User: A DnaJ domain-containing protein from Eubacteriales offers a mostly helical surface where aromatic and aliphatic side chains lie beside charged ones. How can a 68-residue minibinder cover the greasy part while accommodating the charges?

Target: MISDLKRKLRQLKKMEDQIRFFNSFISRNKQYIWDQYFSTKDIDDNSVKYNMKYLMELDRDKLKEVFEEYFIHVYYQLYKENGILTDSVYNIDLLTDLGLPPNADLESLKHKFRELAKLHHPDQGGDKDKFIDILNKYKILISDATERNSDN

Starting binder: SASPNETPEEKIARHSLQFARRFIKQFFLYNAGEDPQELLNRLLERLKGFPVIQKAFIEAHDEYIAAQ

This is the structural model for those sequences.
Amino acid sequence: MISDLKRKLRQLKKMEDQIRFFNSFISRNKQYIWDQYFSTKDIDDNSVKYNMKYLMELDRDKLKEVFEEYFIHVYYQLYKENGILTDSVYNIDLLTDLGLPPNADLESLKHKFRELAKLHHPDQGGDKDKFIDILNKYKILISDATERNSDN
Amino acid sequence: SASPNETPEEKIARHSLQFARRFIKQFFLYNAGEDPQELLNRLLERLKGFPVIQKAFIEAHDEYIAAQ
């Protein structure tokens, strides 16, 4: 079980390398999205978004959703690195922190915020500090999106 | 290949297709044995609101299937 999960996670990192660093001569400073999402070192590593302890409790459909979230993030990181930005990009680091693509529009931002707010709400047993962090990031992104729309 | 008169929108679409090709290859290799259309449909659901990227994924998928 855990050895199969470790193999799957290591394969994801190799695939990120092929997607983002295909034919790359840049061997140093390879910063993987994988390192933000996963760990094969400790089963309960709390420095990553989805440690192995959490992943082992997921059913197959939920595990697929996690891997697809990761893959989409890798794809949008490729956009960021190659300078292919849309006019709707506001603050890529804040969007990434909320699990959004770098070209997220206003409706996607609002939808994602509602998901995160529900998940982390203190009334539902969520972490208050995480909830406040999400609200602050959302407030900044909404302010930027409103300002960019008025420029049009 | 790039056209000398390429608009910024055409450049984004061309690069989006190049990136989707790499992604689709790796994603489908990782999910070998699953139905490619079902895989694409799940990706497109996560890309709602991003039609340029959705189009690139559809085109890359169609090319990948045609080459098999």
């Amino acid at each position: 079980m855990i050895s199969d999960l470790k193999r799957k996670l290591r394969q994801l990192k190799k695939m990120e390398d092929q997607i983002r660093f295909f034919n790359s001569f840049i061997s140093r400073n390879k910063q993987y999205i994988w390192d933000q999402y996963f760990s094969t070192k400790d089963i309960d590593d709390n420095s990553v978004k989805y440690n192995m302890k959490y992943l082992m409790e997921l059913d197959r459909d939920k595990l697929k959703e996690v891997f697809e979230e990761y893959f989409i993030h890798v794809y949008y990181q490729l956009y960021k690195e190659n300078g292919i930005l849309t006019d709707s990009v506001y603050n890529i680091d804040l969007l990434t922190d909320l699990g959004l693509p770098p070209n997220a529009d206003l409706e996607s931002l609002k939808h994602k915020f509602r998901e995160l707010a529900k998940l982390h709400h203190p009334d539902q047993g969520g972490d208050k500090d995480k909830f406040i962090d999400i609200l602050n990031k959302y407030k900044i992104l909404i302010s930027d999106a409103t300002e960019r729309n008025s420029d049009n | 290949s790039a056209s000398p008169n390429e608009t910024p929108e055409e450049k984004i679409a061309r690069h989006s297709l190049q990136f989707a090709r790499r992604f689709i290859k790796q994603f489908f290799l990782y999910n070998a044995g699953e139905d490619p259309q079902e895989l694409l449909n799940r990706l497109l659901e996560r890309l709602k609101g991003f039609p340029v990227i959705q189009k690139a994924f559809i085109e890359a998928h169609d090319e990948y299937i045609a080459a098999q």

Model: It has to match both shape and polarity, which we can examine one swap at a time against the best design so far. All structures and outcomes here are computed, with nothing measured in a lab.

User: What does Q26Y do in the binder's first helix?

Model: Predicted affinity is about the same, so Gln26 stays. The glutamine lies against target Met15 and Gln18. Tyrosine keeps both and reaches target Ile19, while binder Leu43 picks up target Ile72, but the added contact brings no evident benefit.

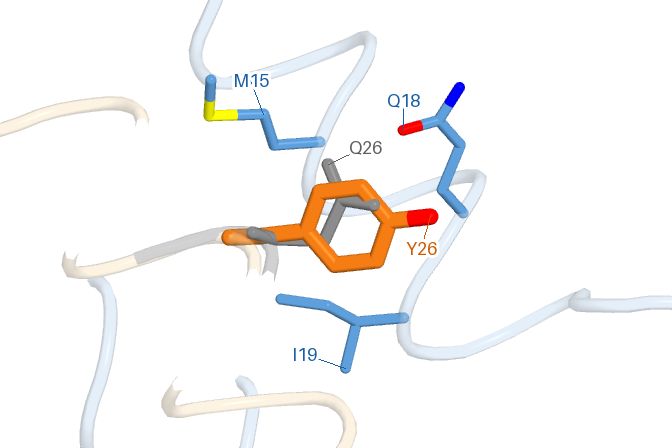
Q26Y, with the old side chain gray, the new one orange, and target Met15, Gln18 and Ile19 blue. Here and below, any dashes link polar atoms that lie close in one sampled model; the text counts only contacts that most of the models share.

User: And Y30F, a turn further along?

Model: This is a predicted gain, and Phe30 is carried forward. Tyrosine touches target Gln11, Met15 and Phe67; phenylalanine gives up Met15 but adds Lys8, Leu12 and Phe71. Elsewhere, binder Leu47 loses target Ile72. Shedding the hydroxyl probably lets the ring settle among nonpolar neighbors without the cost of pulling a polar group out of water.

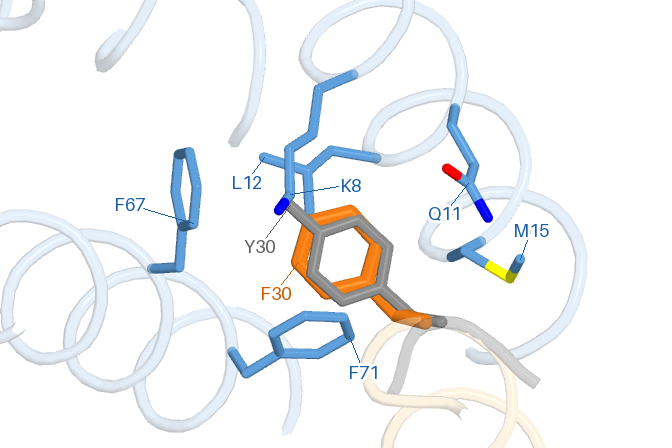
Y30F among target Lys8, Gln11, Leu12, Met15, Phe67 and Phe71.

User: How does R42K fare in the second helix?

Model: It ranks worse, so Arg42 remains. Arginine rests against target Lys64 and Glu68, forming a salt bridge with the latter. Lysine preserves the bridge but loses the packing and puts its positive charge near Lys64, which may repel it.

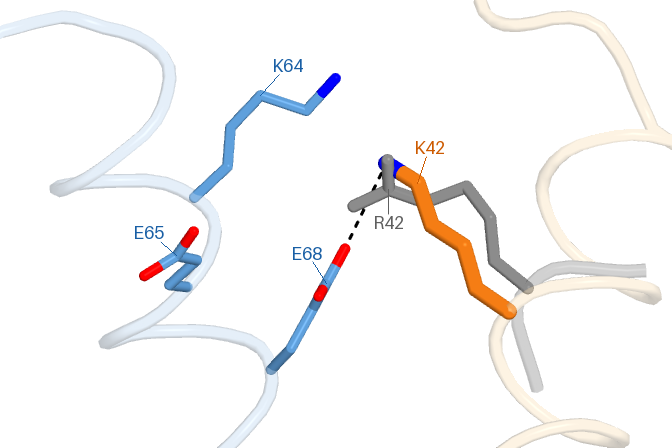
R42K beside target Lys64, Glu65 and Glu68.

User: What about F30L, back in the first helix?

Model: Predicted affinity is far lower. The binder's Phe30 spans target Lys8, Gln11, Leu12, Phe67 and Phe71, whereas the leucine design cannot be placed reliably. Leucine is also hydrophobic, but may lack the reach and flat face to fill this space.

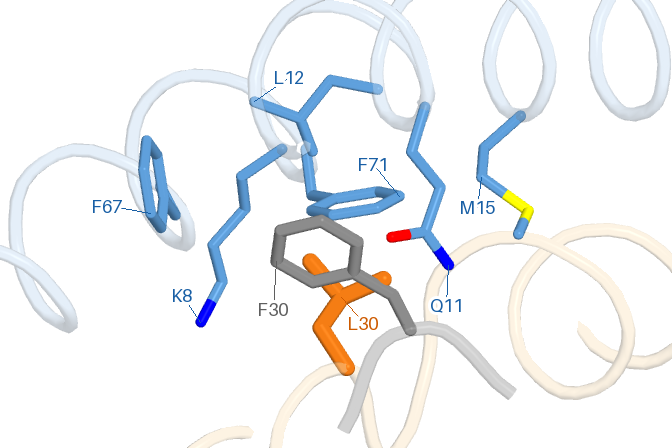
F30L overlaid on the earlier pose, with target Leu12, Phe67 and Phe71.

User: What happens with F23Y on the same helix?

Model: The swap is expected to reduce affinity sharply. Binder Phe23 sits against target Phe71 and Tyr75, and with tyrosine no dependable arrangement of the complex emerges. The added hydroxyl might crowd this aromatic patch or be buried without a hydrogen-bond partner.

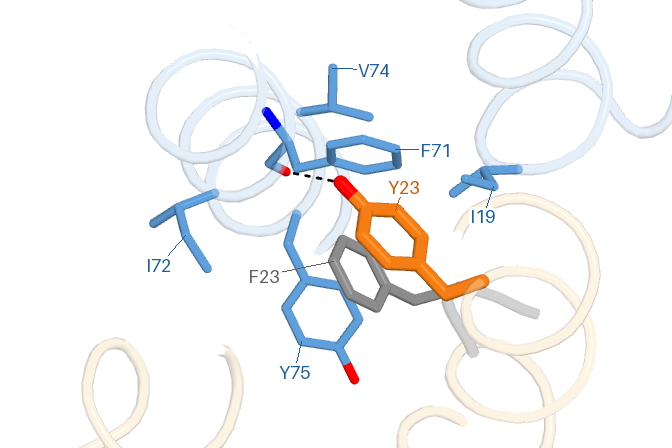
F23Y near target Ile19, Phe71 and Tyr75.

User: And F30I?

Model: It ranks far worse, and Phe30 stays. The ring's contacts, including target Leu12, Phe67 and Phe71, give way to an uncertain placement. Taken with leucine and tyrosine, isoleucine suggests that this position prefers an aromatic ring, ideally one without a polar tip.

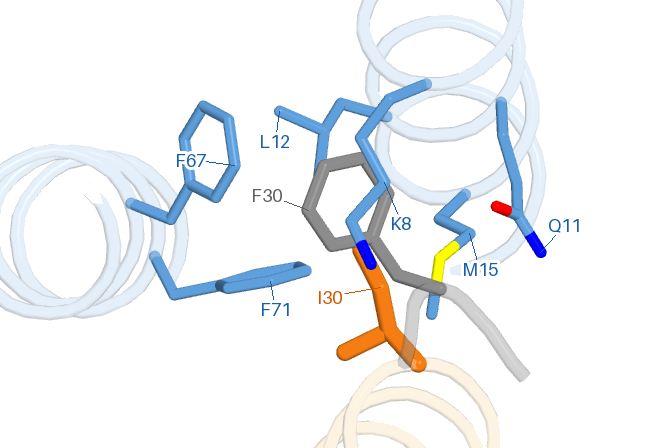
F30I among target Leu12, Met15, Phe67 and Phe71.

User: What does A20R do in the first helix?

Model: It brings a large predicted loss. Binder Ala20 only grazes target Tyr75, and the arginine design has no trustworthy docking geometry. A position with little contact can still be short of room, and a long, charged side chain may not fit here.

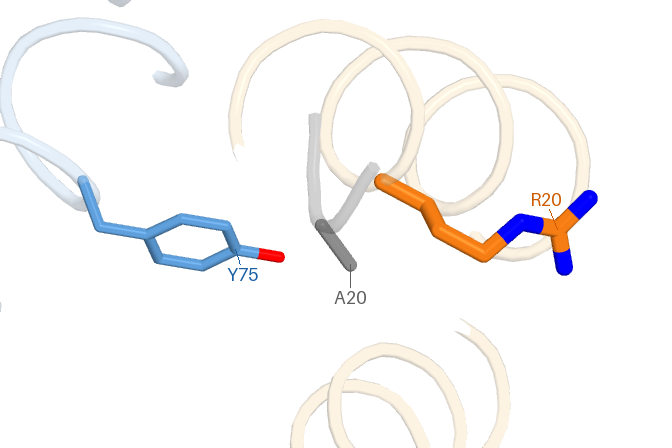
A20R overlaid on the earlier pose, beside target Tyr75.

User: How about its neighbor, with F19I?

Model: Predicted affinity is lower. Binder Phe19 touches target Tyr75, Leu78, Tyr79, Asn82 and Ile84. Isoleucine retains all but the loop residue Ile84, so its shorter reach plausibly accounts for the difference.

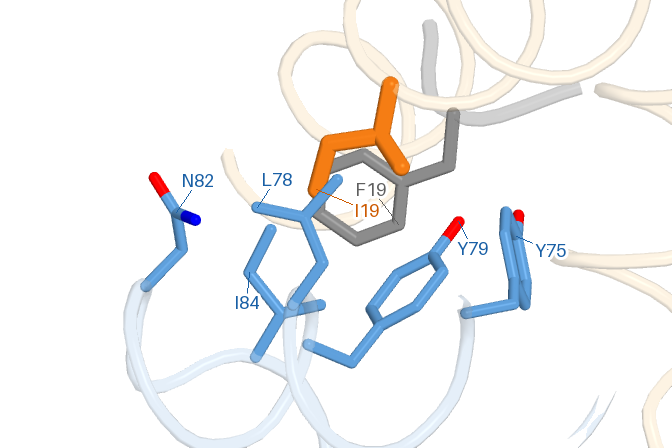
F19I with target Tyr75, Leu78, Tyr79, Asn82 and Ile84.

User: What comes of E34W, in the loop after the first helix?

Model: This swap is predicted to diminish binding, so Glu34 is kept. Its salt bridge to target Lys64 becomes simple packing with tryptophan. Binder Leu47 gains target Ile72, and binder Phe50 gains target Tyr76 and Pro102, but these apparently do not make up for the charge pair.

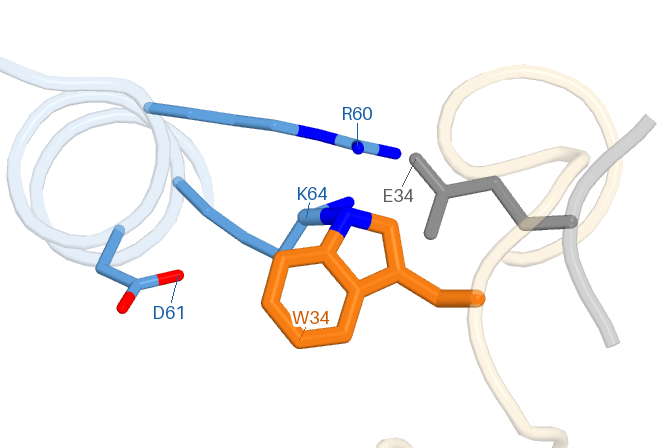
E34W near target Arg60, Asp61 and Lys64.

User: And F19R in the first helix?

Model: The design ranks far worse, leaving Phe19 in place. Phenylalanine covers the patch around target Leu78, Tyr79 and Ile84, while the arginine complex is too uncertain to read contacts from. Burying a charge on that largely nonpolar surface is probably costly.

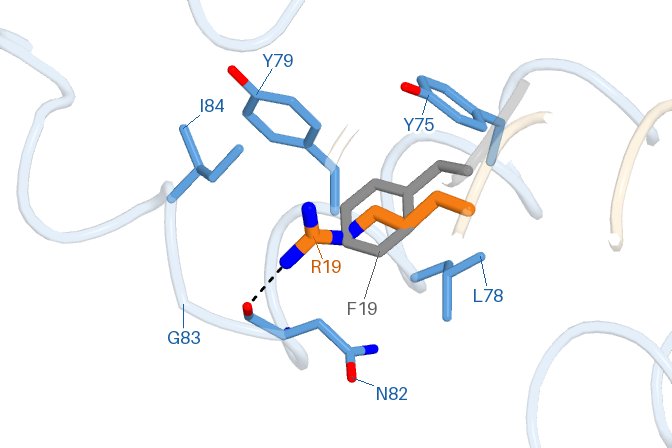
F19R with target Tyr75, Leu78, Tyr79 and Ile84.

User: What does R22W do, one turn along?

Model: Predicted affinity is much lower. Binder Arg22 donates a hydrogen bond to the backbone of target Ile19 and leans on target Phe22. The tryptophan design finds no convincing position, perhaps because its rigid bulk cannot follow the path of a flexible arginine.

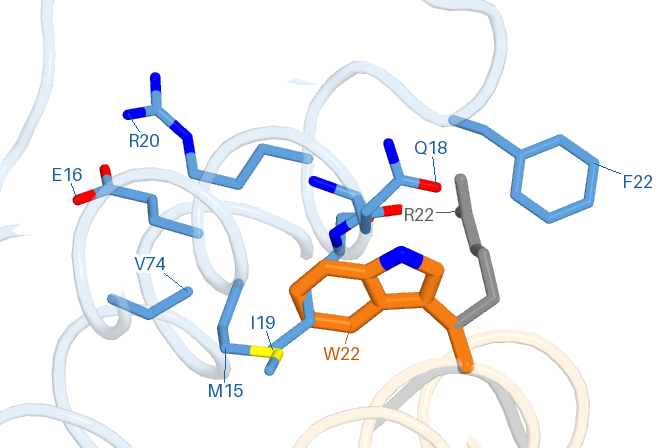
R22W overlaid on the earlier pose, with target Gln18, Ile19 and Phe22.

User: And R22L?

Model: That is also a large predicted loss, again without a reliable placement, so Arg22 stays. Leucine's side chain cannot hydrogen-bond to the backbone of target Ile19. Since it is smaller than tryptophan, bulk alone seems insufficient to explain both results, and polarity may matter.

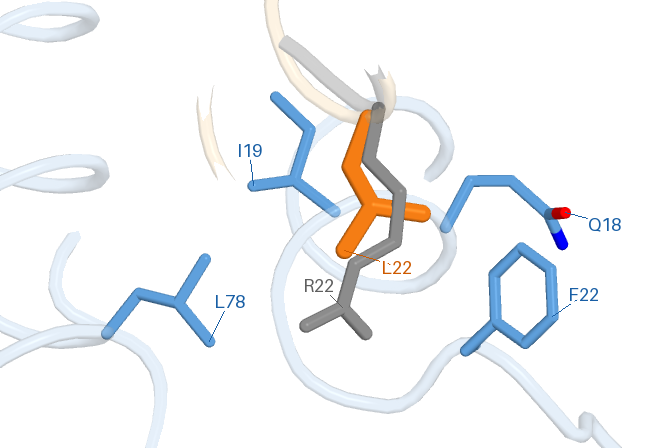
R22L overlaid on the earlier pose, with target Ile19, Phe22 and Leu78.

User: How does F57L fare in the third helix?

Model: It is predicted to boost binding greatly, making this the best design so far. Both side chains touch target Tyr75, but the binder shifts. Its Ser16 trades a hydrogen bond to target Tyr79 for one involving the backbone, plus packing. Binder Phe23 gains target Ile19, and binder Phe19 leaves Tyr75. The smaller leucine may help by letting the whole binder seat differently.

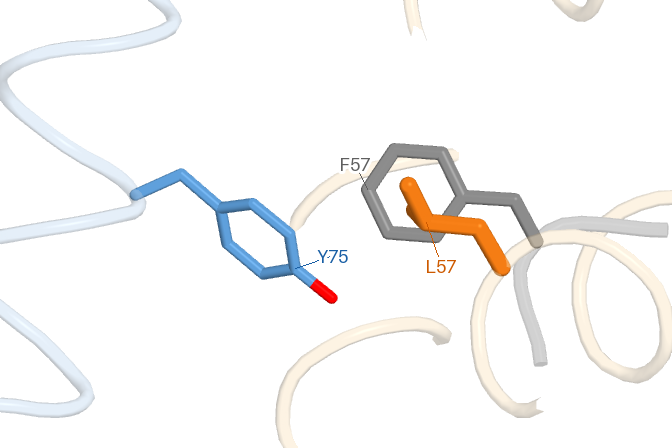
F57L beside target Tyr75.

User: What does R22E do in that design's first helix?

Model: It is expected to reduce affinity, and Arg22 is retained. The arginine now rests on target Phe22 without its earlier hydrogen bond, while glutamate touches target Ile19 instead. Losing the aromatic contact may be the cost, as a ring face generally suits a positive group better than a negative one.

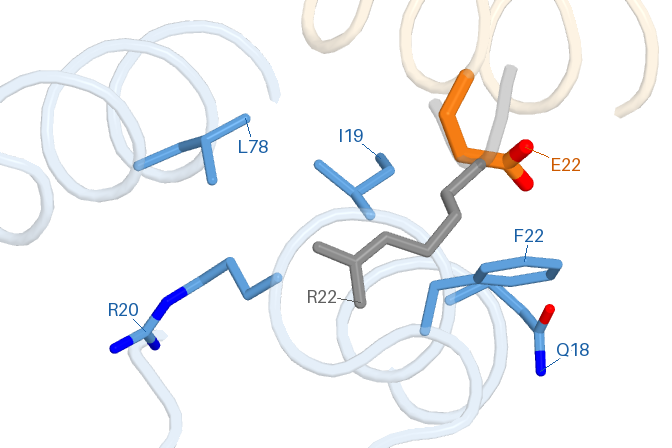
R22E near target Ile19, Arg20 and Phe22.

User: And R42E in the second helix?

Model: This ranks far worse. Binder Arg42 pairs with target Glu68; glutamate bridges to target Lys64 instead, but sits near Glu68's negative charge. The binder moves: its Ser16 loses target Tyr79, its Phe19 exchanges target Leu78 for Ile19, and its Ile12 and His15 meet target Asn82 and Phe22, respectively. Local repulsion may thus disturb distant packing.

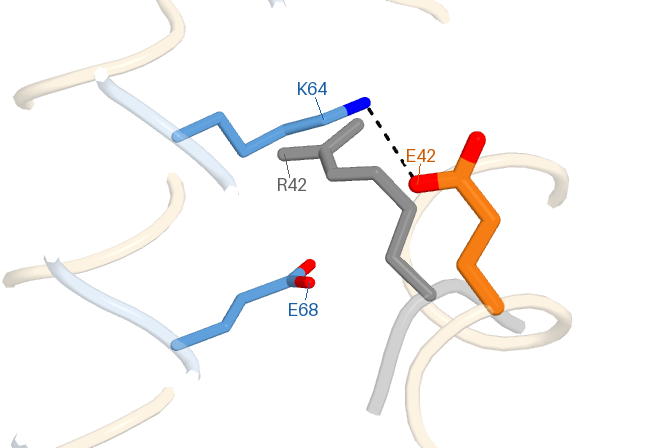
R42E with target Lys64 and Glu68.

User: What about I53A in the third helix?

Model: Predicted affinity is higher, and Ala53 joins Phe30 and Leu57 in the best design so far. Alanine keeps isoleucine's contacts with target Tyr75 and Tyr79 but drops Leu85. Binder Phe50 gains target Tyr79 and loses target Ile92. Trimming the side chain may leave room for that loop ring to approach the tyrosine.

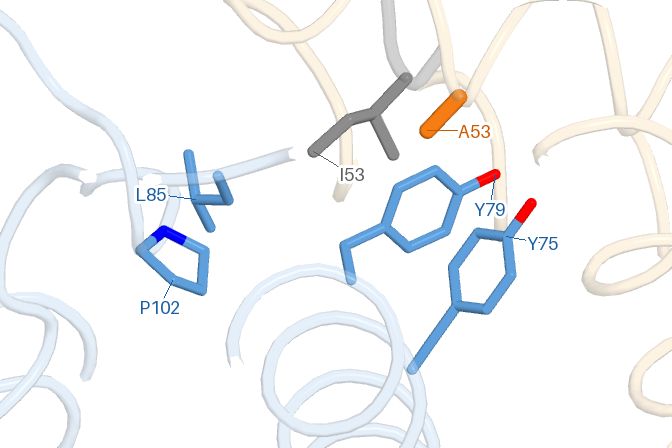
I53A with target Tyr75, Tyr79, Leu85 and Pro102.

User: What happens with F27N in the first helix?

Model: The swap is predicted to diminish binding severely, so Phe27 stays. Its ring lies against target Glu68 and Phe71, and with asparagine the binder's placement becomes doubtful. A short, polar amide probably cannot replace that broad packing surface.

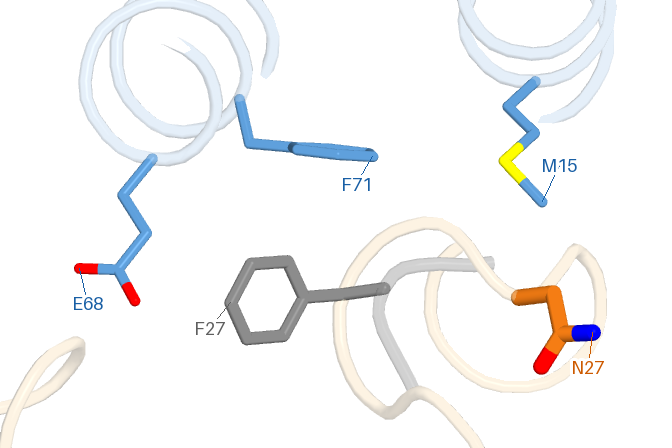
F27N overlaid on the earlier pose, with target Met15, Glu68 and Phe71.

User: And L29F on the same helix?

Model: It ranks about level, and Leu29 is kept. Either side chain touches only target Met15, so the larger ring finds no new partner.

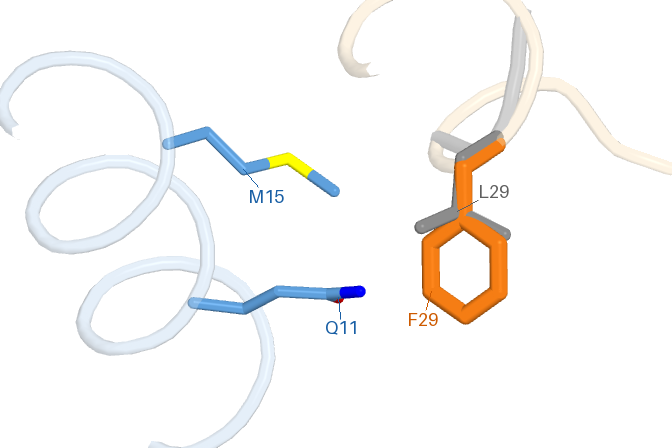
L29F near target Gln11 and Met15.

User: What does A20G do?

Model: Predicted affinity is essentially unchanged, and Ala20 stays. Glycine, like alanine, just brushes target Tyr75. Binder Leu29 loses target Met15, while binder Arg42 is no longer close to the like charge of target Lys64. Alongside A20R, this suggests that being small matters more here than making contact.

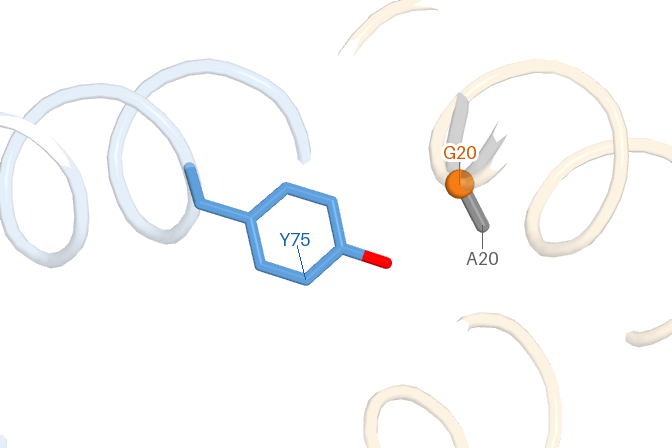
A20G beside target Tyr75.

User: Which design ranks best overall?

Model: The one combining Y30F, F57L and I53A ranks far better than the start, and its interface is predicted with confidence.

Its sequence is: SASPNETPEEKIARHSLQFARRFIKQFFLFNAGEDPQELLNRLLERLKGFPVAQKALIEAHDEYIAAQ

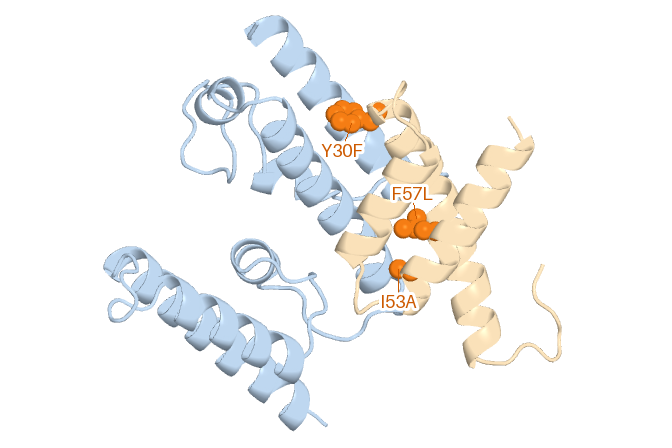
The final complex, with the target pale blue, the binder pale orange and the side chains changed from the start as orange spheres.

User: So what does this target want from a binder?

Model: The predictions favor a stripe of phenylalanines along the binder's first helix. Phe19 covers target Leu78, Tyr79 and Ile84; Phe23 meets target Ile19, Phe71 and Tyr75; Phe27 lies on target Glu68 and Phe71; and Phe30 nestles among target Leu12, Met15, Phe67 and Phe71. The aliphatic, polar and charged alternatives tried along this stripe all rank worse, even when the difference is a single hydroxyl.

Around that core, they favor binder Glu34 paired with target Lys64, binder Arg42 and Arg46 paired with target Glu68, and binder Arg22 against target Phe22. The binder's Ser16, Leu47 and Phe50 add contacts around the target's tyrosines, though neither they nor Arg46 are tested by a swap.

Facing target Tyr75, modest size is preferred: alanine at binder position 53, leucine at 57, and alanine or glycine at 20. Larger rings at 26 and 29 offer no predicted gain. The changes to avoid are removing the core rings, placing arginine at 20, reversing the charge at 22 or 42, and trading the charged side chains at 22 or 34 for hydrophobic ones.